# Nanobody replacements against a SUKH-4 family immunity protein

The site on this SUKH-4 family immunity protein from Actinomycetes posed a problem of mixed chemistry. Its helices presented alanine, proline and other nonpolar side chains alongside arginine and glutamate, so a binder had to cover hydrophobic surface while leaving nearby charges solvated or paired.

Target sequence: MESDDAIERALTPLRPITYAKIPVEGRWRKPPFPDHLLDGRTVAVVCEDSGISLLGVDRDGGEVLIVGADEGPRPVNRSAALLVACAEVFRKARREAKRAEDDDEELEAIAARTLAAFAEIDPHAVRDENQVWSVAAEELGYGL

Starting nanobody (VHH): EVQLVESGGGLVQAGGSLRLSCVASGIGYNLDYMAWYRQPPGNERDWVATIVLDIEIYADSVKGRFTVSRDNAKNTLYLQMNSLEPEDTATYYCWDALKDIWGQGTLVTVSS

Predicted complex (target, then binder):
Amino acid sequence: MESDDAIERALTPLRPITYAKIPVEGRWRKPPFPDHLLDGRTVAVVCEDSGISLLGVDRDGGEVLIVGADEGPRPVNRSAALLVACAEVFRKARREAKRAEDDDEELEAIAARTLAAFAEIDPHAVRDENQVWSVAAEELGYGL
Amino acid sequence: EVQLVESGGGLVQAGGSLRLSCVASGIGYNLDYMAWYRQPPGNERDWVATIVLDIEIYADSVKGRFTVSRDNAKNTLYLQMNSLEPEDTATYYCWDALKDIWGQGTLVTVSS
């Protein structure tokens, strides 16, 4: 069972959390995290875009999920620790993309390297082209 | 039963170095998701460093002075602490982020 303290300890390296670190919309919460029930799962809400989506941590097993208004939960990472690892890769990749400016060839290389790094860290996070980290990596190729 | 045991703490002069060890009990222990915390006397635990797979992340107060690493053959996590300052005085704990398990701590005292 993932406690509020364990979730917060895992997220601590990224605090304060911004779009540049984890590219999801909403307000990032501090403990206590409200629970959200999904198909018999209890999910701690760590970020919420009111009426649109939430990002949560499954209290049984620690999976990170995103839930939209019109669909069931979709995986983000197998754990909060892996979310943090991907966020650190993404932060560094964003700095590289910013330095590359309008160099389309370098931007595409950054996107490809970043997607590969995500897959190496957590294949679960990038199985589908529409997942948070898959989209984040692709968008680096378009420039910041 | 899985345990984490820190060692290597002690008294050191400002500017000195120490290497802390955190030994995990259990065959094939997974050290991929580990962190160091410290608790200064009379204060709450503060985050020091995190290692997730090959990704190292440090608190601003220790960047460039401390290095986290692991030796999987020995089931051991390390914290190399250089250029120690009196403000680094604390009990240091290793934490397994996956299992939510703490060690019992090792005291580091940095004298001026």

All structures and binding effects here were computed, and none was measured experimentally. Numbering runs sequentially along each chain, without an antibody scheme.

In the starting model, the binder's CDR1 and CDR2 covered target Pro13, Ala81, Leu82, Ala85, Glu88 and Ile121, while CDR3 and framework residues gathered around target Arg9. Each variant was built on, and compared with, the best design so far.

## p.Tyr33Asp, p.Ile57Val and p.Asp100Ser

Together, p.Tyr33Asp, p.Ile57Val and p.Asp100Ser ranked far lower than the start. Binder Tyr33 had contacted target Ala81 and Leu82, Ile57 target Pro13 and Glu88, and Asp100 target Ala6 and Arg9. The variant could not be placed reliably, and the loss could not be divided among its replacements.

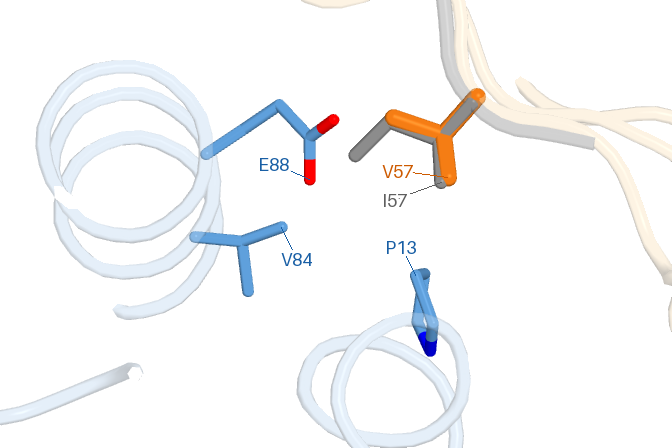
The p.Ile57Val replacement laid onto the earlier pose, with the old side chain gray, the new one orange, and target Pro13, Val84 and Glu88 blue. In every panel, a dashed line is a polar contact in that particular model; a bond that most other predictions lack is treated as absent in the text.

## p.Asp100Ser

Alone, p.Asp100Ser in CDR3 was predicted to destabilize the complex. The aspartate had rested against target Ala6 and formed a salt bridge with target Arg9. The new binding geometry was uncertain, but neutral serine plausibly forfeited that charge pairing.

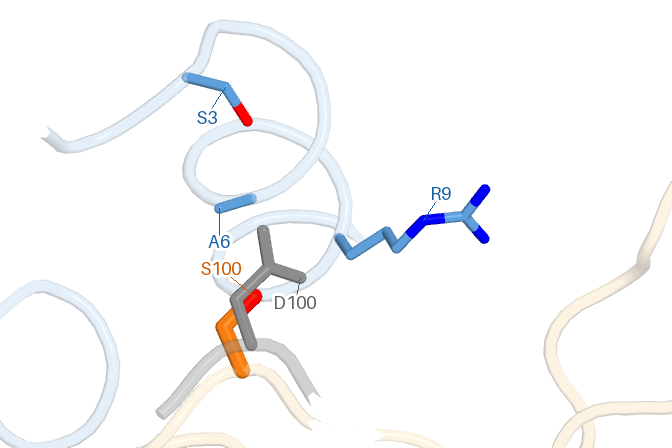
Binder p.Asp100Ser beside target Ser3, Ala6 and Arg9.

## p.Val52Thr

The CDR2 replacement p.Val52Thr ranked far lower. Valine had sat against target Ala81 and Ala85, and no dependable arrangement emerged with threonine. Since the two are similar in shape, the likely cost was bringing a hydroxyl against methyl groups that cannot hydrogen-bond with it.

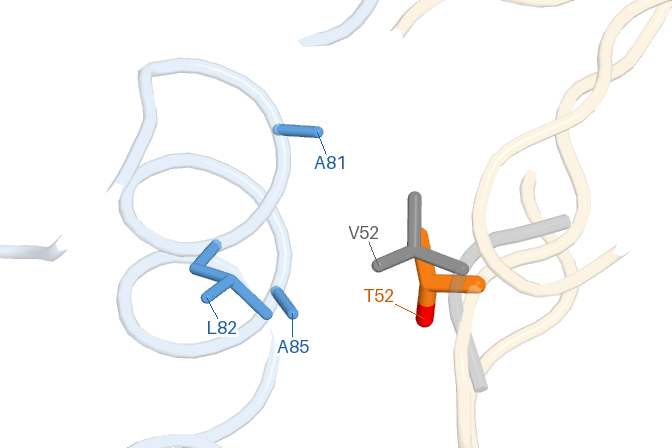
Binder p.Val52Thr overlaid on the earlier pose, with target Ala81, Leu82 and Ala85.

## p.Ile55Val and p.Glu56Leu

Pairing p.Ile55Val with p.Glu56Leu in CDR2 was predicted to stabilize the complex, and both were carried forward. Binder Val55 kept isoleucine's contacts with target Ala85 and Glu88, position 56 made no persistent contact before or after, and binder Tyr33 lost touch with target Ala81. Removing a negative charge near target Glu88 may have helped, although neither replacement was tested alone.

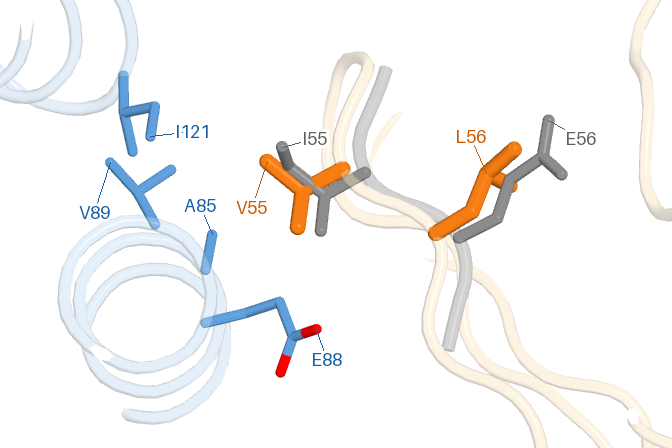
Binder p.Ile55Val and p.Glu56Leu with target Ala85, Glu88, Val89 and Ile121.

## p.Ile57Leu

With p.Ile57Leu in CDR2, the variant ranked lower. Leucine retained the contacts with target Pro13 and Glu88 and also reached Val84. The added contact did not explain the decline; isoleucine's branching may simply have suited this spot better.

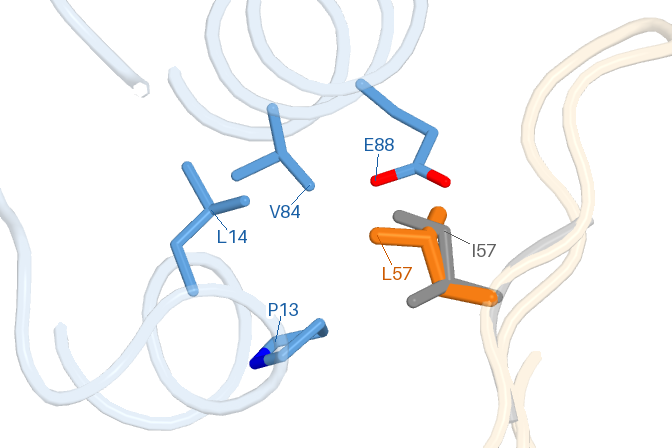
Binder p.Ile57Leu among target Pro13, Leu14, Val84 and Glu88.

## p.Tyr33Phe

In CDR1, p.Tyr33Phe ranked higher and was kept. Tyrosine had been touching target Leu82, whereas phenylalanine met both Leu82 and Ala81, suggesting that the ring fitted this nonpolar patch better without its hydroxyl. Binder Lys63 also came near target Arg91, a potentially repulsive pairing that did not prevent the gain.

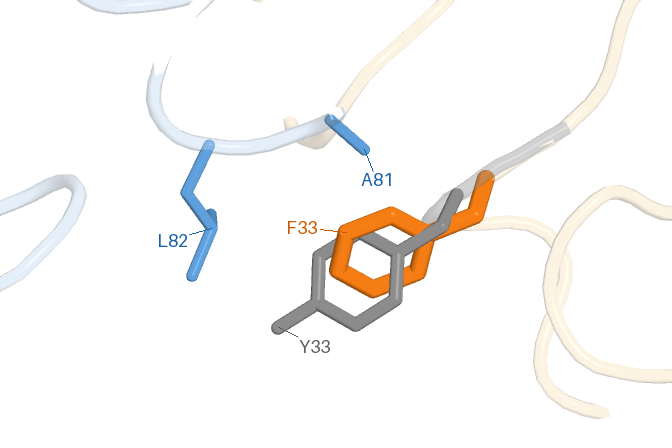
Binder p.Tyr33Phe next to target Ala81 and Leu82.

## p.Phe33Leu and p.Val52Thr

Combining p.Phe33Leu and p.Val52Thr was predicted to destabilize the complex greatly. The original binder residues had jointly covered target Ala81, Leu82 and Ala85, while the variant's placement was unresolved. Threonine had already been costly alone, so leucine's share remained unknown.

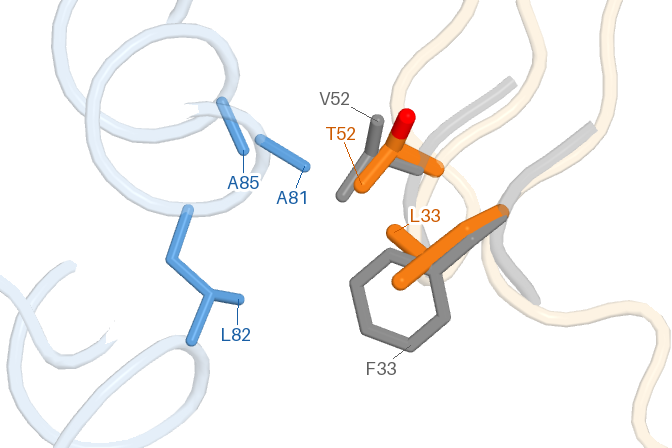
Binder p.Phe33Leu and p.Val52Thr superimposed on the earlier pose, near target Ala81, Leu82 and Ala85.

## p.Val52Ile, p.Leu53Gly and p.Asp100Asn

The variant carrying p.Val52Ile, p.Leu53Gly and p.Asp100Asn ranked far lower. Binder Val52 had met target Ala81 and Ala85, Leu53 target Ile121, and Asp100 target Arg9. The new contacts could not be trusted, but glycine removed a hydrophobic side chain and asparagine removed the salt bridge's negative charge, either of which could have hurt.

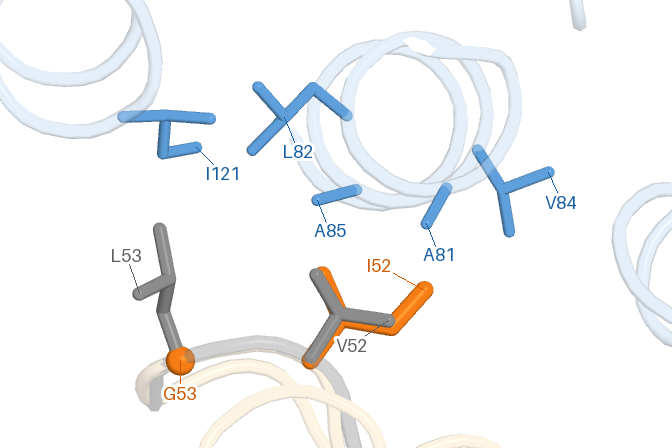
Binder p.Val52Ile and p.Leu53Gly laid onto the earlier pose, with target Ala81, Leu82, Val84, Ala85 and Ile121.

## p.Tyr29Ser

On its own, p.Tyr29Ser in CDR1 ranked lower. Neither side chain engaged the target consistently, and binder Lys63 was no longer close to target Arg91. The contacts did not account for this result.

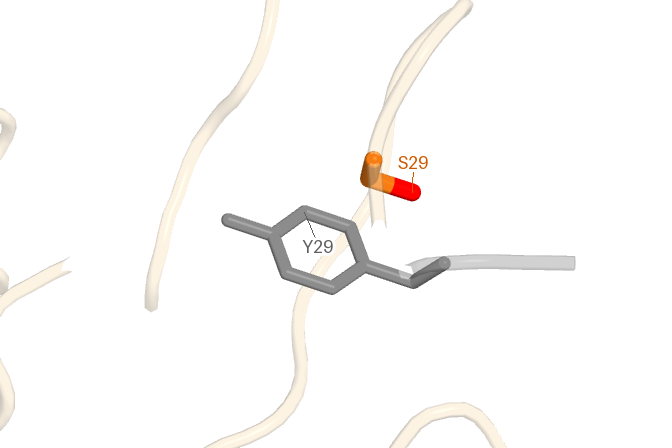
Binder p.Tyr29Ser, with no target residue near enough to draw.

## p.Leu56Tyr, p.Ile57Leu and p.Asp100Glu

A large destabilization was predicted for p.Leu56Tyr, p.Ile57Leu and p.Asp100Glu together. Binder Leu56 had only grazed target Glu88, Ile57 had lain against target Pro13 and Glu88, and Asp100 had paired with target Arg9. No clear binding mode emerged afterward. Keeping a negative charge at position 100 was insufficient in this combination, which included the already unfavorable Leu57.

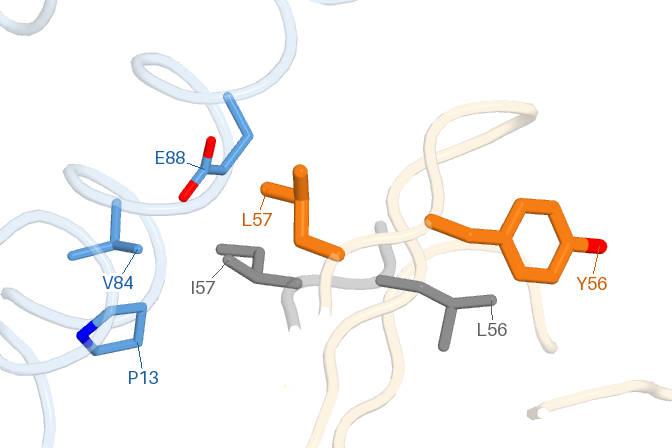
Binder p.Ile57Leu and p.Leu56Tyr with target Pro13, Val84 and Glu88.

## p.Thr50Ser and p.Ile57Leu

The CDR2 pair p.Thr50Ser and p.Ile57Leu ranked far lower. Both original residues had touched target Pro13, with binder Ile57 also meeting target Glu88. The variant's orientation was uncertain, but trimming one side chain and reshaping the other may have loosened the fit around the proline.

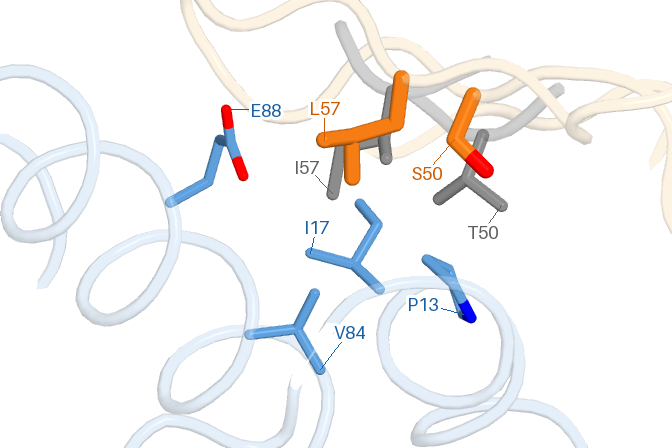
Binder p.Ile57Leu and p.Thr50Ser near target Pro13, Ile17, Val84 and Glu88.

## p.Leu53Arg and p.Val55Arg

Introducing p.Leu53Arg and p.Val55Arg was predicted to destabilize the complex severely. Binder Leu53 had contacted target Ile121, and Val55 target Ala85 and Glu88. Although arginine can pair with glutamate, no reliable complex was obtained. Long, charged side chains probably suited this largely nonpolar patch poorly.

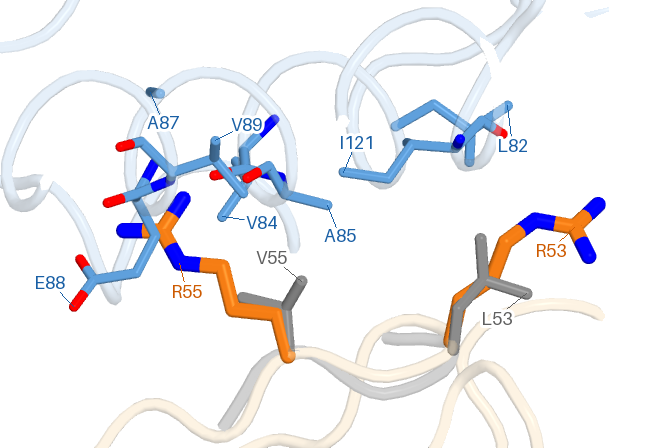
Binder p.Val55Arg and p.Leu53Arg overlaid on the earlier pose, with target residues including Ala85, Glu88 and Ile121.

## p.Phe33Leu and p.Asp100Ser

With p.Phe33Leu and p.Asp100Ser, the design ranked far lower. It gave up both the ring against target Ala81 and Leu82 and the charge opposite target Arg9, and its own contacts were indeterminate. Serine alone had cost less in an earlier background, hinting that losing the ring added to the damage.

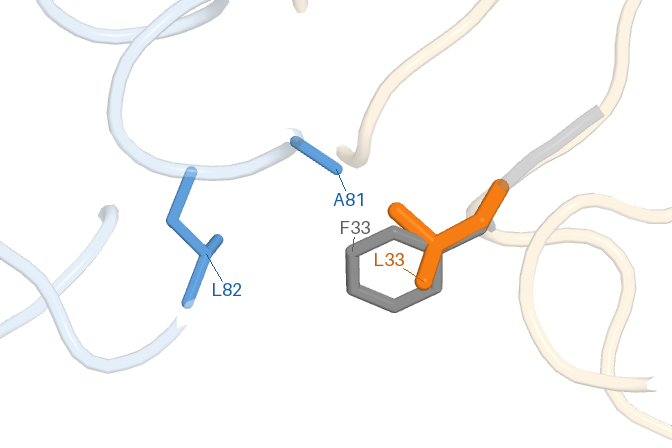
Binder p.Phe33Leu superimposed on the earlier pose beside target Ala81 and Leu82.

## p.Thr50Ile, p.Val52Tyr and p.Leu53Trp

Jointly, p.Thr50Ile, p.Val52Tyr and p.Leu53Trp were predicted to destabilize the complex greatly. Binder Thr50 had met target Pro13, Val52 target Ala81 and Ala85, and Leu53 target Ile121. Every replacement added bulk, making crowding plausible, though the modelled geometry was too uncertain to show it.

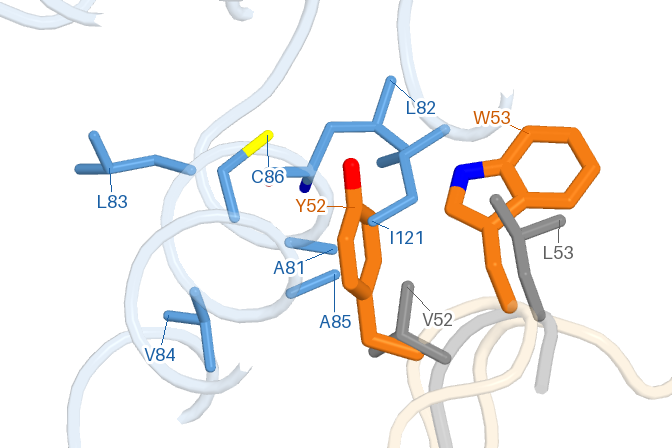
Binder p.Val52Tyr and p.Leu53Trp laid onto the earlier pose, with target Ala81 through Cys86 and Ile121.

## p.Leu98Glu

The CDR3 replacement p.Leu98Glu ranked higher and joined the best design so far. Neither residue held a lasting contact with the target, so direct interactions offered no explanation. Exchanging a possibly exposed hydrophobic group for a well-solvated one may have favored the loop.

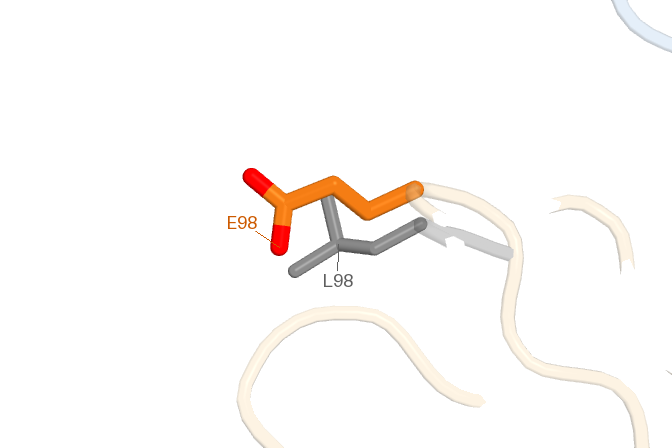
Binder p.Leu98Glu, with no target residue within drawing distance.

## p.Phe33Tyr and p.Thr50Tyr

Together, p.Phe33Tyr and p.Thr50Tyr ranked far lower. Binder Tyr50 kept the contact with target Pro13, reached target Ala10 and hydrogen-bonded to the backbone of target Arg9. Binder Tyr33 retained target Leu82 but lost Ala81, consistent with the earlier preference for phenylalanine. The new hydrogen bond did not rescue the pair, and Tyr50's own effect was not isolated.

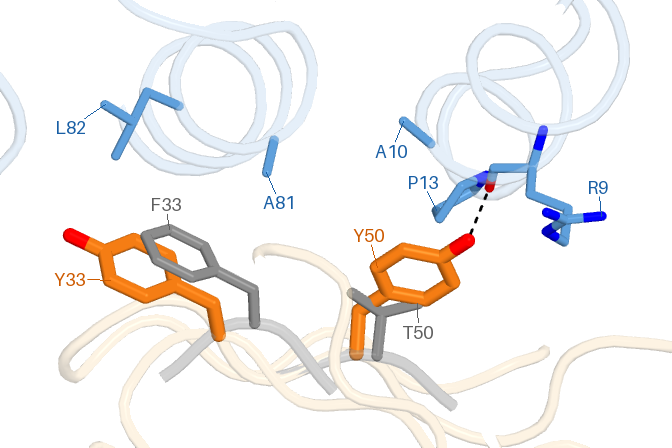
Binder p.Thr50Tyr and p.Phe33Tyr with target Arg9, Ala10, Pro13, Ala81 and Leu82.

## p.Trp95Gln

In CDR3, p.Trp95Gln was predicted to destabilize the complex strongly. Tryptophan had lain against target Arg9, which glutamine only brushed, and binder Tyr37 also lost its packing against that arginine. The broad indole ring probably supported the arginine and helped position it against the framework.

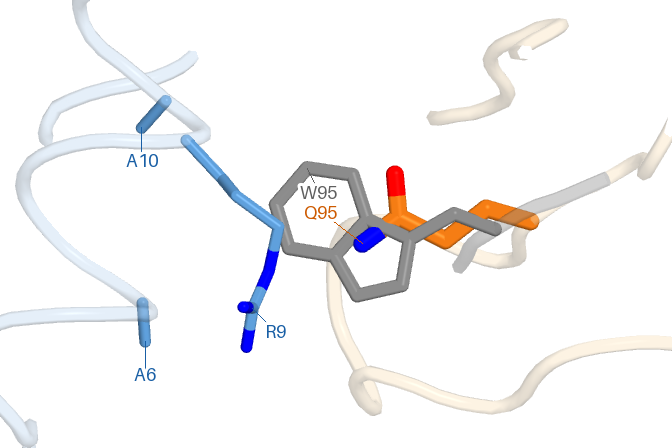
Binder p.Trp95Gln beside target Ala6, Arg9 and Ala10.

## p.Tyr29Ser, p.Val52Ile and p.Ala97Ile

The combination of p.Tyr29Ser, p.Val52Ile and p.Ala97Ile ranked higher and was retained. Binder Ile52 kept target Ala81 and Ala85 and added Val84. In CDR3, Ile97 lightly touched target Ala10 and Ala81 where alanine had made no regular contact, and binder position 29 stayed disengaged. Fuller nonpolar coverage may have helped, but no single replacement could be credited, and Ser29 alone had earlier ranked lower.

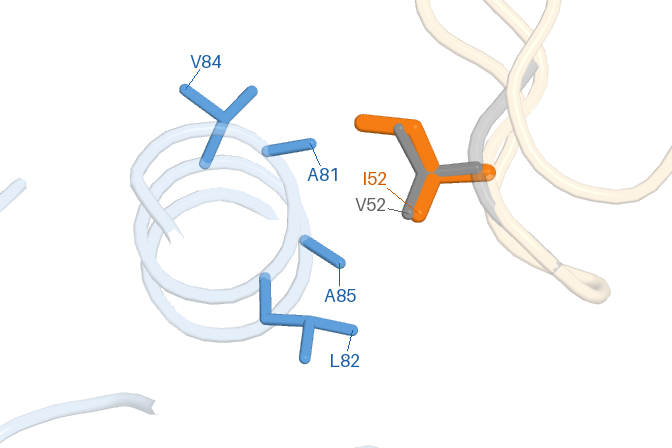
Binder p.Val52Ile with target Ala81, Leu82, Val84 and Ala85.

## The resulting design and the target's preferences

That last variant was the best overall and ranked far higher than the start. It carried p.Tyr29Ser, p.Tyr33Phe, p.Val52Ile, p.Ile55Val, p.Glu56Leu, p.Ala97Ile and p.Leu98Glu, and its interface was predicted with confidence.

Final sequence: EVQLVESGGGLVQAGGSLRLSCVASGIGSNLDFMAWYRQPPGNERDWVATIILDVLIYADSVKGRFTVSRDNAKNTLYLQMNSLEPEDTATYYCWDIEKDIWGQGTLVTVSS

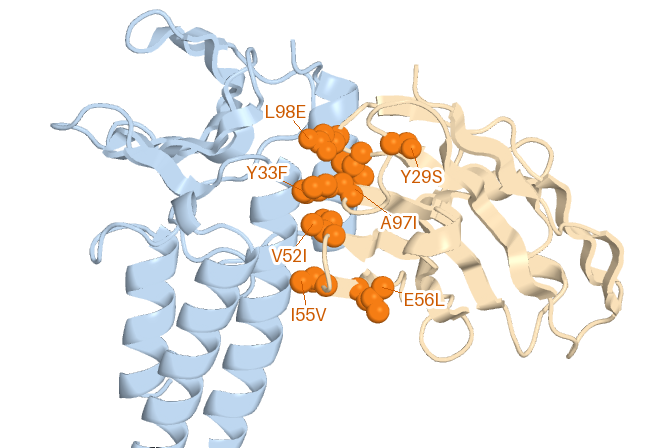
The final complex, with the target pale blue, the binder pale orange and side chains differing from the start as orange spheres.

The predictions favored nonpolar cover over target Ala81, Leu82, Val84 and Ala85, supplied by phenylalanine at binder position 33 and isoleucine or valine at 52. Binder Leu53 and Val55 extended that cover to target Ile121 and Glu88. Around target Pro13 sat binder Trp47, Thr50 and Ile57, the last preferred over leucine.

At target Arg9, the predictions favored a large aromatic residue at binder position 95 and aspartate at 100. Binder Tyr37 hydrogen-bonded to that arginine's backbone and Trp102 lay against the residue, although these two, like Trp47, were never varied.

The models argued against a hydroxyl at binder position 33 or 52 and against losing Trp95 or the charge at 100. On the evidence of combined replacements only, they also disfavored arginines or bulky aromatics at the CDR2 contact positions.